The target is a bacterial DM2 domain-containing protein: MAAKKKSRKSAAKKKGGAKRKPNAAFMKPMQPSAALGAVIGGNPMPRTEVTKKIWGYIKRNGLQDSKNRRMINADDKLKEVFGGKRQVSMFEMTKLVNKHLK

The starting nanobody, numbered sequentially along its chain, is: EVQLVESGGGVVQPGRSLRLSCAASGFNFSDFILHWVRQAPGKGLEWIGNILFEDETFYNPSLKSLVTISRDDSTNTLYLQMNSLRAEDTAIYYCARSFWFFGFESLPDDPFAYWGKGTLVTVSS

The predicted pose of the binder on its target:
């Protein structure tokens, strides 16, 4: 049963990242900065909630670029979070938002 | 307990279509960003695409015309529709849950909190 052995070995190789329980740091509530708090609220929350709230803010305020939907056009509040940038990719936004969590 | 289980893999002929499924338990799909990734024999991980909270999807540009990602929140199931399959699409296909919008380029060595076990797709005549 070589396929079963390979499958079990593959699962064992994954144990360092995603095996039994979620990474505690992934689910740990994080404190937003004042700038980020102005967008999503200042209460501590996990990164998944931060992402969900900022996406909701973007959709509610029409900040997704109409031609390239991977790009976010900052309003005044998000510009503060984006370090003064007026447009960032969704990937770059995730990195910038992460800097506003402690 | 969080689990992701892929299914629907198998041997298919070139040019055919295949739909893969990823059944989730222990969490609500609507609360996370979900991805499909694949690993061809002897190759690194290749990101296929994702689906966001309001069903907006993003795809690897090299695969965009060949794949469609969807989900059914009532059954907590993520889908990958693949069309016009070629031998180079032979791979283990995984679904994954994360807080990242997309991409692997700047992620740590373990970019996703949870992965499925994978389902093998072999495209062979």
């Amino acid at each position: 049963m070589a396929a079963k052995k390979k499958s079990r070995k593959s699962a064992a190789k994954k144990k360092g990242g995603a095996k039994r329980k979620p990474n505690a740091a992934f689910m740990k509530p994080m404190q937003p900065s004042a700038a980020l708090g102005a967008v999503i609220g200042g209460n501590p929350m996990p990164r998944t909630e931060v992402t969900k709230k900022i996406w909701g803010y973007i959709k509610r305020n029409g900040l997704q670029d109409s031609k390239n939907r991977r790009m976010i056009n900052a309003d005044d509040k998000l510009k503060e979070v984006f370090g003064g940038k007026r447009q960032v990719s969704m990937f770059e936004m995730t990195k910038l938002v992460n800097k506003h969590l402690k | 307990e969080v689990q992701l289980v892929e299914s629907g893999g198998g041997v298919v002929q070139p040019g055919r279509s295949l739909r893969l499924s990823c059944a989730a338990s222990g969490f609500n799909f609507s609360d996370f960003i979900l991805h499909w990734v694949r690993q061809a024999p002897g190759k690194g991980l290749e990101w296929i695409g994702n689906i966001l909270f309001e069903d907006e999807t993003f795809y690897n540009p090299s695969l965009k015309s060949l794949v469609t990602i969807s989900r059914d929140d009532s059954t907590n199931t993520l889908y990958l529709q693949m069309n016009s399959l070629r031998a180079e699409d032979t791979a283990i296909y995984y679904c994954a849950r994360s807080f990242w919008f997309f991409g692997f380029e700047s992620l740590p060595d373990d970019p996703f909190a949870y992965w499925g076990k994978g389902t093998l797709v072999t495209v062979s005549s």

All structures here are predicted, and every binding outcome is inferred from them rather than measured.

With the starting nanobody as the template, what do the mutations I33Y + Y114N do? They give a predicted loss. CDR1 gains an aromatic ring and CDR3 gives one up, but neither template nor mutant can be placed reliably on the target, so no contact explains the result.

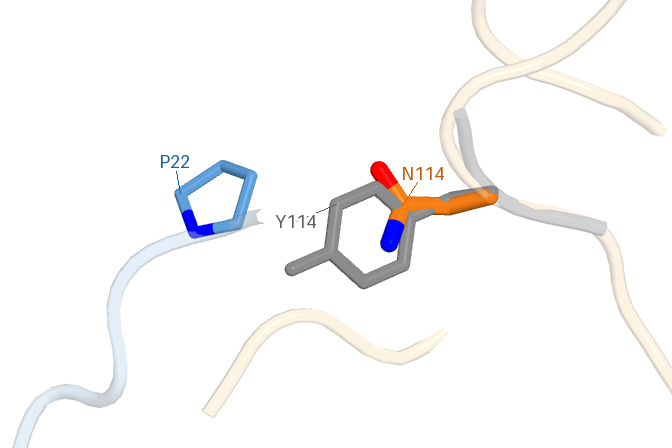
Y114N near target P22, with the old binder overlaid on the new pose, the old side chain gray, the new one orange and target residues blue. The close-ups each come from a single predicted structure, whose polar contacts are dashed; the text follows the consensus of the predictions, so the two can differ.

How does E56W + F58M fare in CDR2? It is also a predicted loss. An acid becomes a bulky aromatic and a ring becomes a flexible chain. The binding mode stays uncertain, and the two effects cannot be separated.

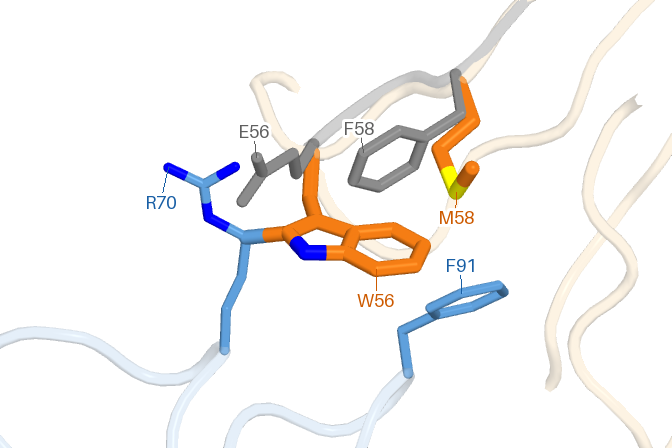
E56W + F58M with target R70 and F91, the old binder overlaid on the new pose.

What follows from D110Q in CDR3? The prediction is essentially unchanged, and the template stays. Glutamine removes a negative charge and makes no consistent contact with the target.

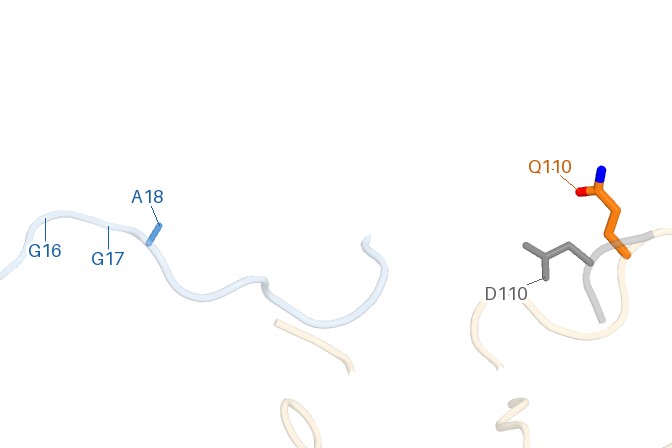
D110Q with target G16, G17 and A18.

What happens with F99K + F102R? A predicted loss results. Swapping two CDR3 rings for positive charges may suit this lysine-rich target poorly, though there is no dependable model of the complex to support that inference.

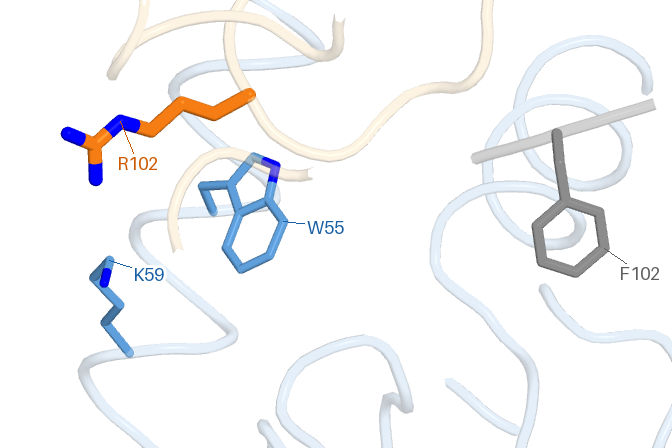
F102R with target W55 and K59, the old binder overlaid on the new pose.

How does D31Y in CDR1 compare with the template? It comes out as a predicted loss. Removing an acid could weaken attraction to a basic target, but the mutant's placement is too uncertain to tell.

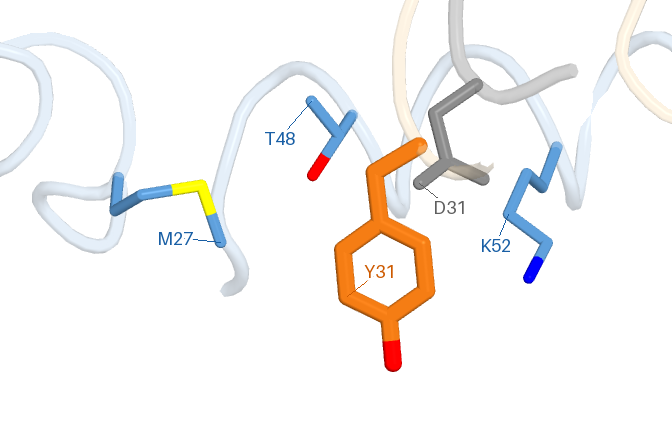
D31Y with target M27, T48 and K52.

What is the effect of F32I + F101W? The pair brings a predicted loss. Both side chains stay hydrophobic, with the CDR1 residue shrinking and the CDR3 residue growing. Without a settled binding mode, the cause remains open.

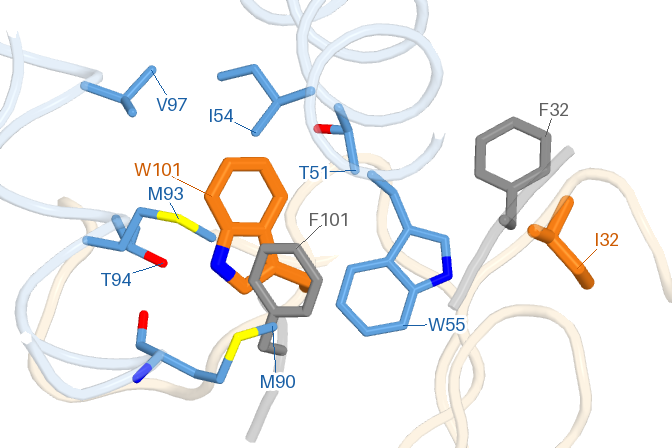
F32I + F101W with target residues including T51, W55, M90 and M93.

What does F99R do alone? It yields a predicted loss, again with no trustworthy placement. Both mutants with a basic residue at this CDR3 position fall behind, which suggests that positive charge is unwelcome there.

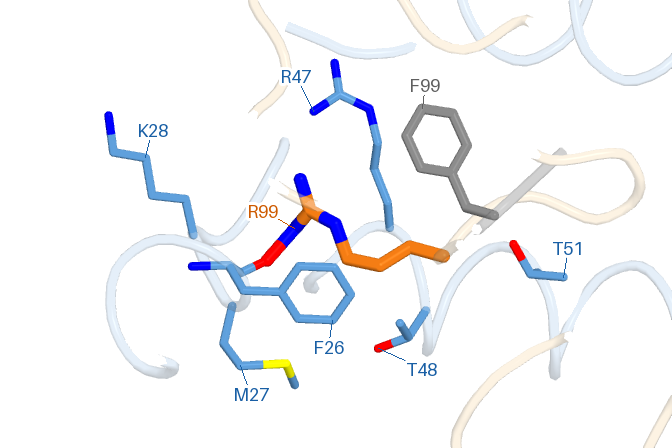
F99R with target residues including F26, R47, T48 and T51.

How does F112E in CDR3 fare? It gives a predicted gain and becomes the template. The nanobody now takes a well-defined position, with its E112 resting against target F26. That contact alone does not explain why glutamate beats phenylalanine, but the added negative charge plausibly complements the basic target.

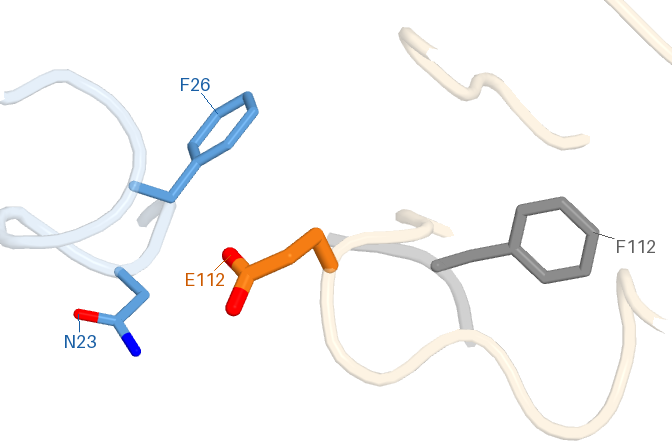
F112E with target N23 and F26.

On this template, what does L52F do in CDR2? The result is a predicted loss. Binder L52 lies against target W55, whereas the mutant has no reliable placement. A larger, rigid ring may fit beside that tryptophan less well than leucine does.

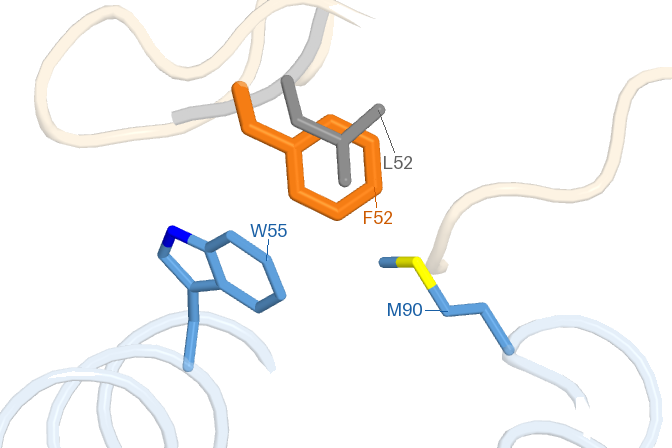
L52F with target W55 and M90.

What comes of E56R in the same loop? The predicted loss is large. Binder E56 forms salt bridges with target K59 and R69, hydrogen bonds to Q64 and leans on W55. With arginine, the complex is no longer well defined, probably because a positive charge now faces the basic residues that held the acid.

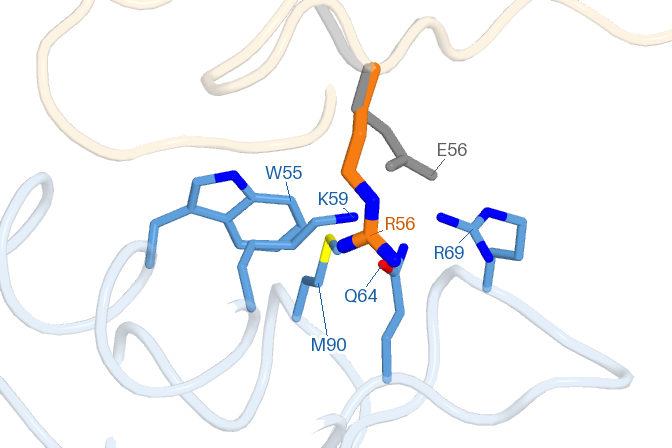
E56R overlaid on the template's pose, with target W55, K59, Q64, R69 and M90.

How does the template respond to F101T in CDR3? It shows a predicted loss. The binder's ring nestles among target T51, W55, M90 and M93, a largely hydrophobic patch. Threonine is probably too small and polar to cover it, and the mutant lacks a clear binding mode.

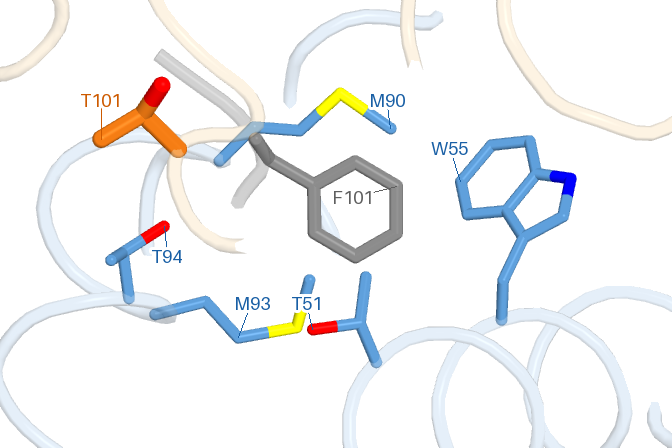
F101T with target T51, W55, M90, M93 and T94.

What about L52W? This mutant suffers a large predicted loss. Leucine's contact with target W55 gives way to an uncertain placement. Since tryptophan costs more than phenylalanine did, room at binder position 52 appears limited.

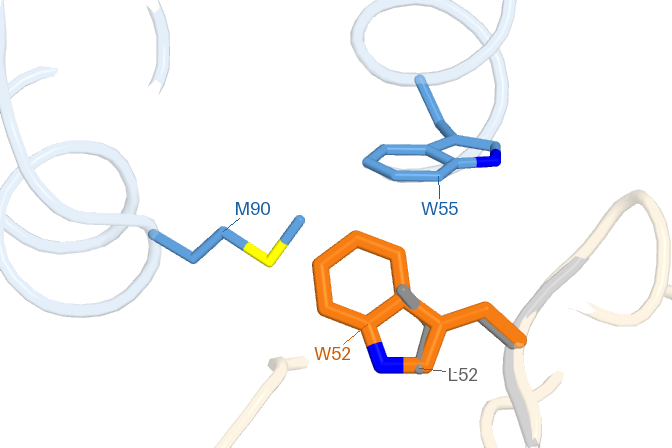
L52W overlaid on the template's pose, with target W55 and M90.

Where does F58Q in CDR2 lead? It leads to a large predicted loss. Binder F58 lies against target R69, R70 and M90, whose long side chains make good partners for an aromatic face. Glutamine presumably cannot replace that broad surface, and the mutant finds no convincing position.

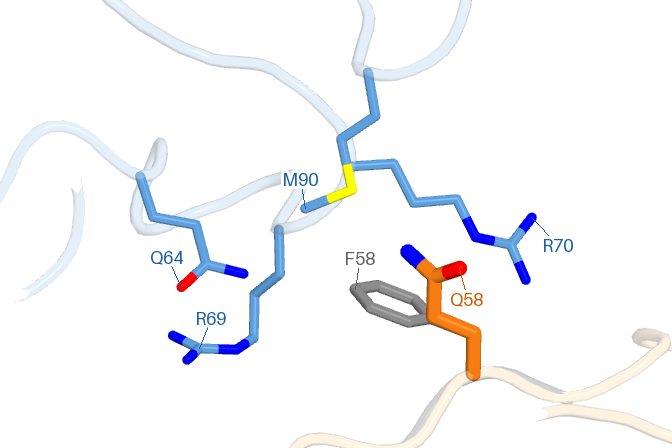
F58Q overlaid on the template's pose, with target Q64, R69, R70 and M90.

What does E54D do in CDR2? It produces a predicted gain and is carried forward with F112E. Glutamate only grazes target W55 and K59, while aspartate sits against W55, hydrogen bonds to it and forms a salt bridge with K59. The shorter chain seems to position the same charge better. The nanobody also shifts: its W100 meets target V97 and its S106 meets target F91, while the backbone of its F53 loses a hydrogen bond to target W55.

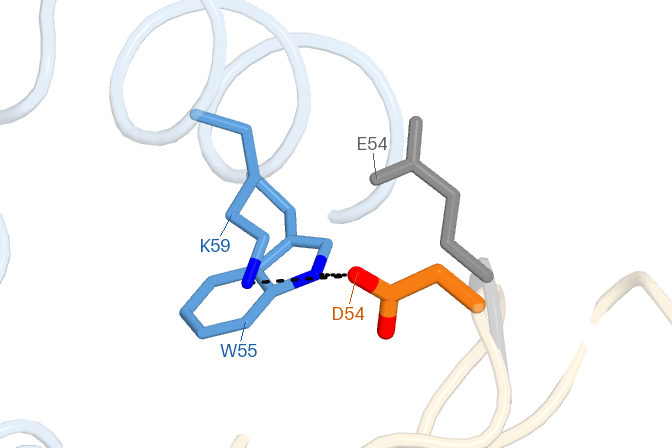
E54D with target W55 and K59.

How does F99V + W100G in CDR3 turn out? It is a large predicted gain, and both mutations join the template. Binder V99 keeps the contacts with target R47 and T48 and the backbone hydrogen bond to T51, but no longer reaches F26. Binder W100 touches target R47, T94, V97, N98 and L101, whereas glycine merely brushes T94.

As the nanobody resettles, its D31 meets target T48, its F101 reaches target I54 and its E105 hydrogen bonds to target S89, although its F32 leaves target F26. Less bulk and a more flexible backbone may let the loop seat better, but neither mutation can be credited alone.

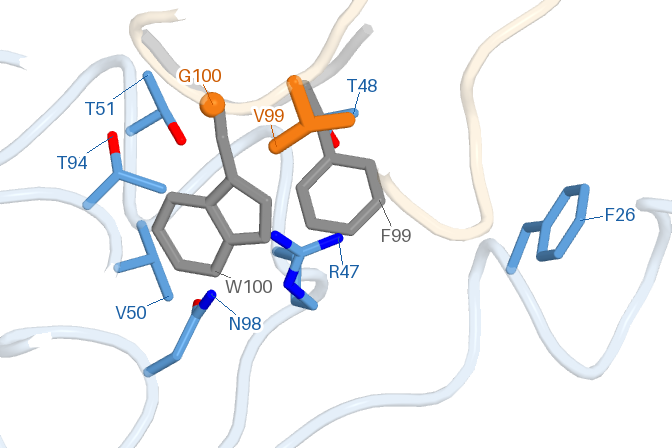
F99V + W100G with target residues including F26, R47, T48, T51 and T94.

What does L52F + S106G do to this template? The outcome is a predicted loss. Binder F52 keeps target W55 and adds M90, while G106 in CDR3 all but loses serine's contact with target F91. The binder moves, bringing its F32 and V99 onto target F26 and its F58 onto target W55. Its E105 loses the hydrogen bond to target S89, and its P111 leaves target F26. The new contacts apparently do not compensate. Either mutation could contribute, though L52F alone was unfavorable on an earlier template.

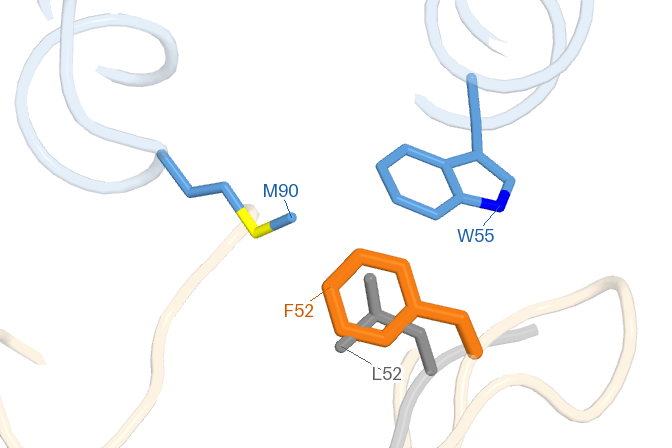
L52F with target W55 and M90.

What is the effect of D110E in CDR3? Predicted binding stays about level, so the template keeps D110. Aspartate scarcely reaches target R47, and the longer glutamate forms a salt bridge with it. However, the accompanying shift separates binder F101 from target I54 and binder P111 from target F26, which may cancel the benefit.

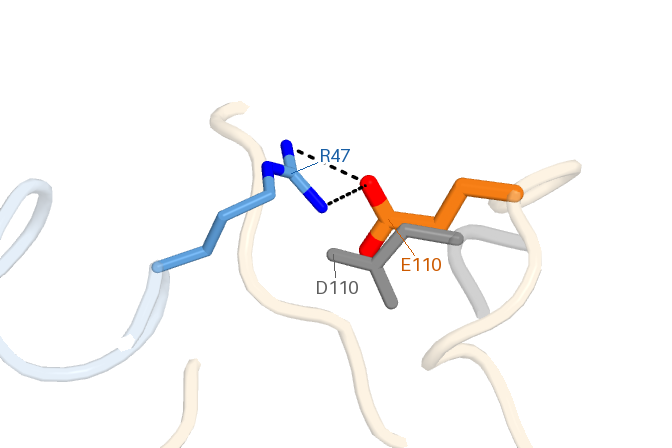
D110E with target R47.

How does F58D + G100A fare? A large predicted loss follows, and the complex can no longer be modelled with confidence. Aspartate removes the ring that lay against target R69, R70 and M90, while alanine adds a methyl group where glycine skimmed target T94. The result for F58Q makes the missing ring a likely cause, even with arginines nearby to attract an acid, but G100A may also matter.

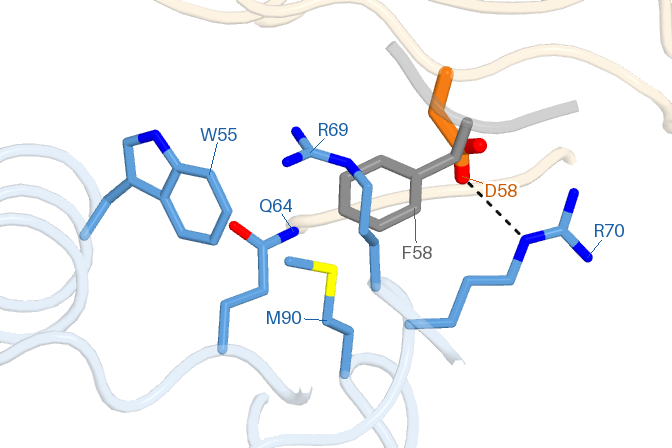
F58D with target W55, Q64, R69, R70 and M90.

The best design carries E54D + F99V + W100G + F112E, a large predicted gain over the start, and has a confidently modelled interface: EVQLVESGGGVVQPGRSLRLSCAASGFNFSDFILHWVRQAPGKGLEWIGNILFDDETFYNPSLKSLVTISRDDSTNTLYLQMNSLRAEDTAIYYCARSVGFFGFESLPDDPEAYWGKGTLVTVSS

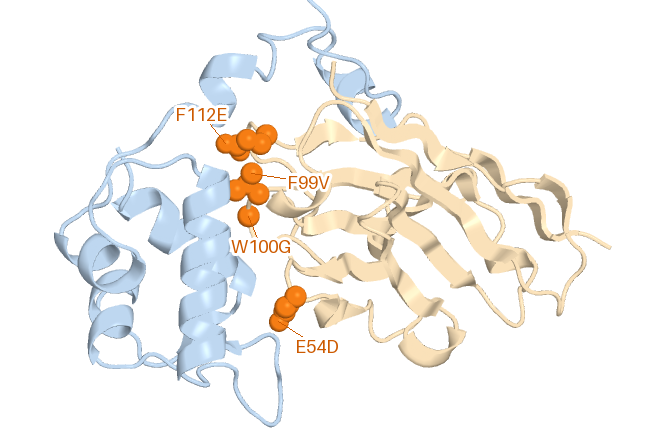
The final complex, with the target pale blue, the binder pale orange and the side chains that differ from the start as orange spheres.

Against this target, the predictions favor well-placed acids around a hydrophobic center. In the final model, binder D54 pairs with target K59, binder E56 with target K59 and R69, binder D31 with target K52, and binder E112 with target R47. Reach appears to matter as well as charge: aspartate is preferred at position 54, while an extra salt bridge from position 110 brings no clear benefit.

For packing, they favor phenylalanine at binder position 101, against target T51, I54, W55, M90 and M93, and at position 58, against target R69, R70 and M90. Binder L52 and F53 rest on target W55, and binder F102, E105 and S106 gather around target F91. Within CDR3, the compact pair V99 and G100 is preferred to the original aromatics.

The predictions argue against positive charge at binder positions 56 and 99, bulky rings at 52, and smaller polar residues in place of the rings at 58 and 101. They favor side chains that let the whole interface fit together, even when an individual residue touches less of the target.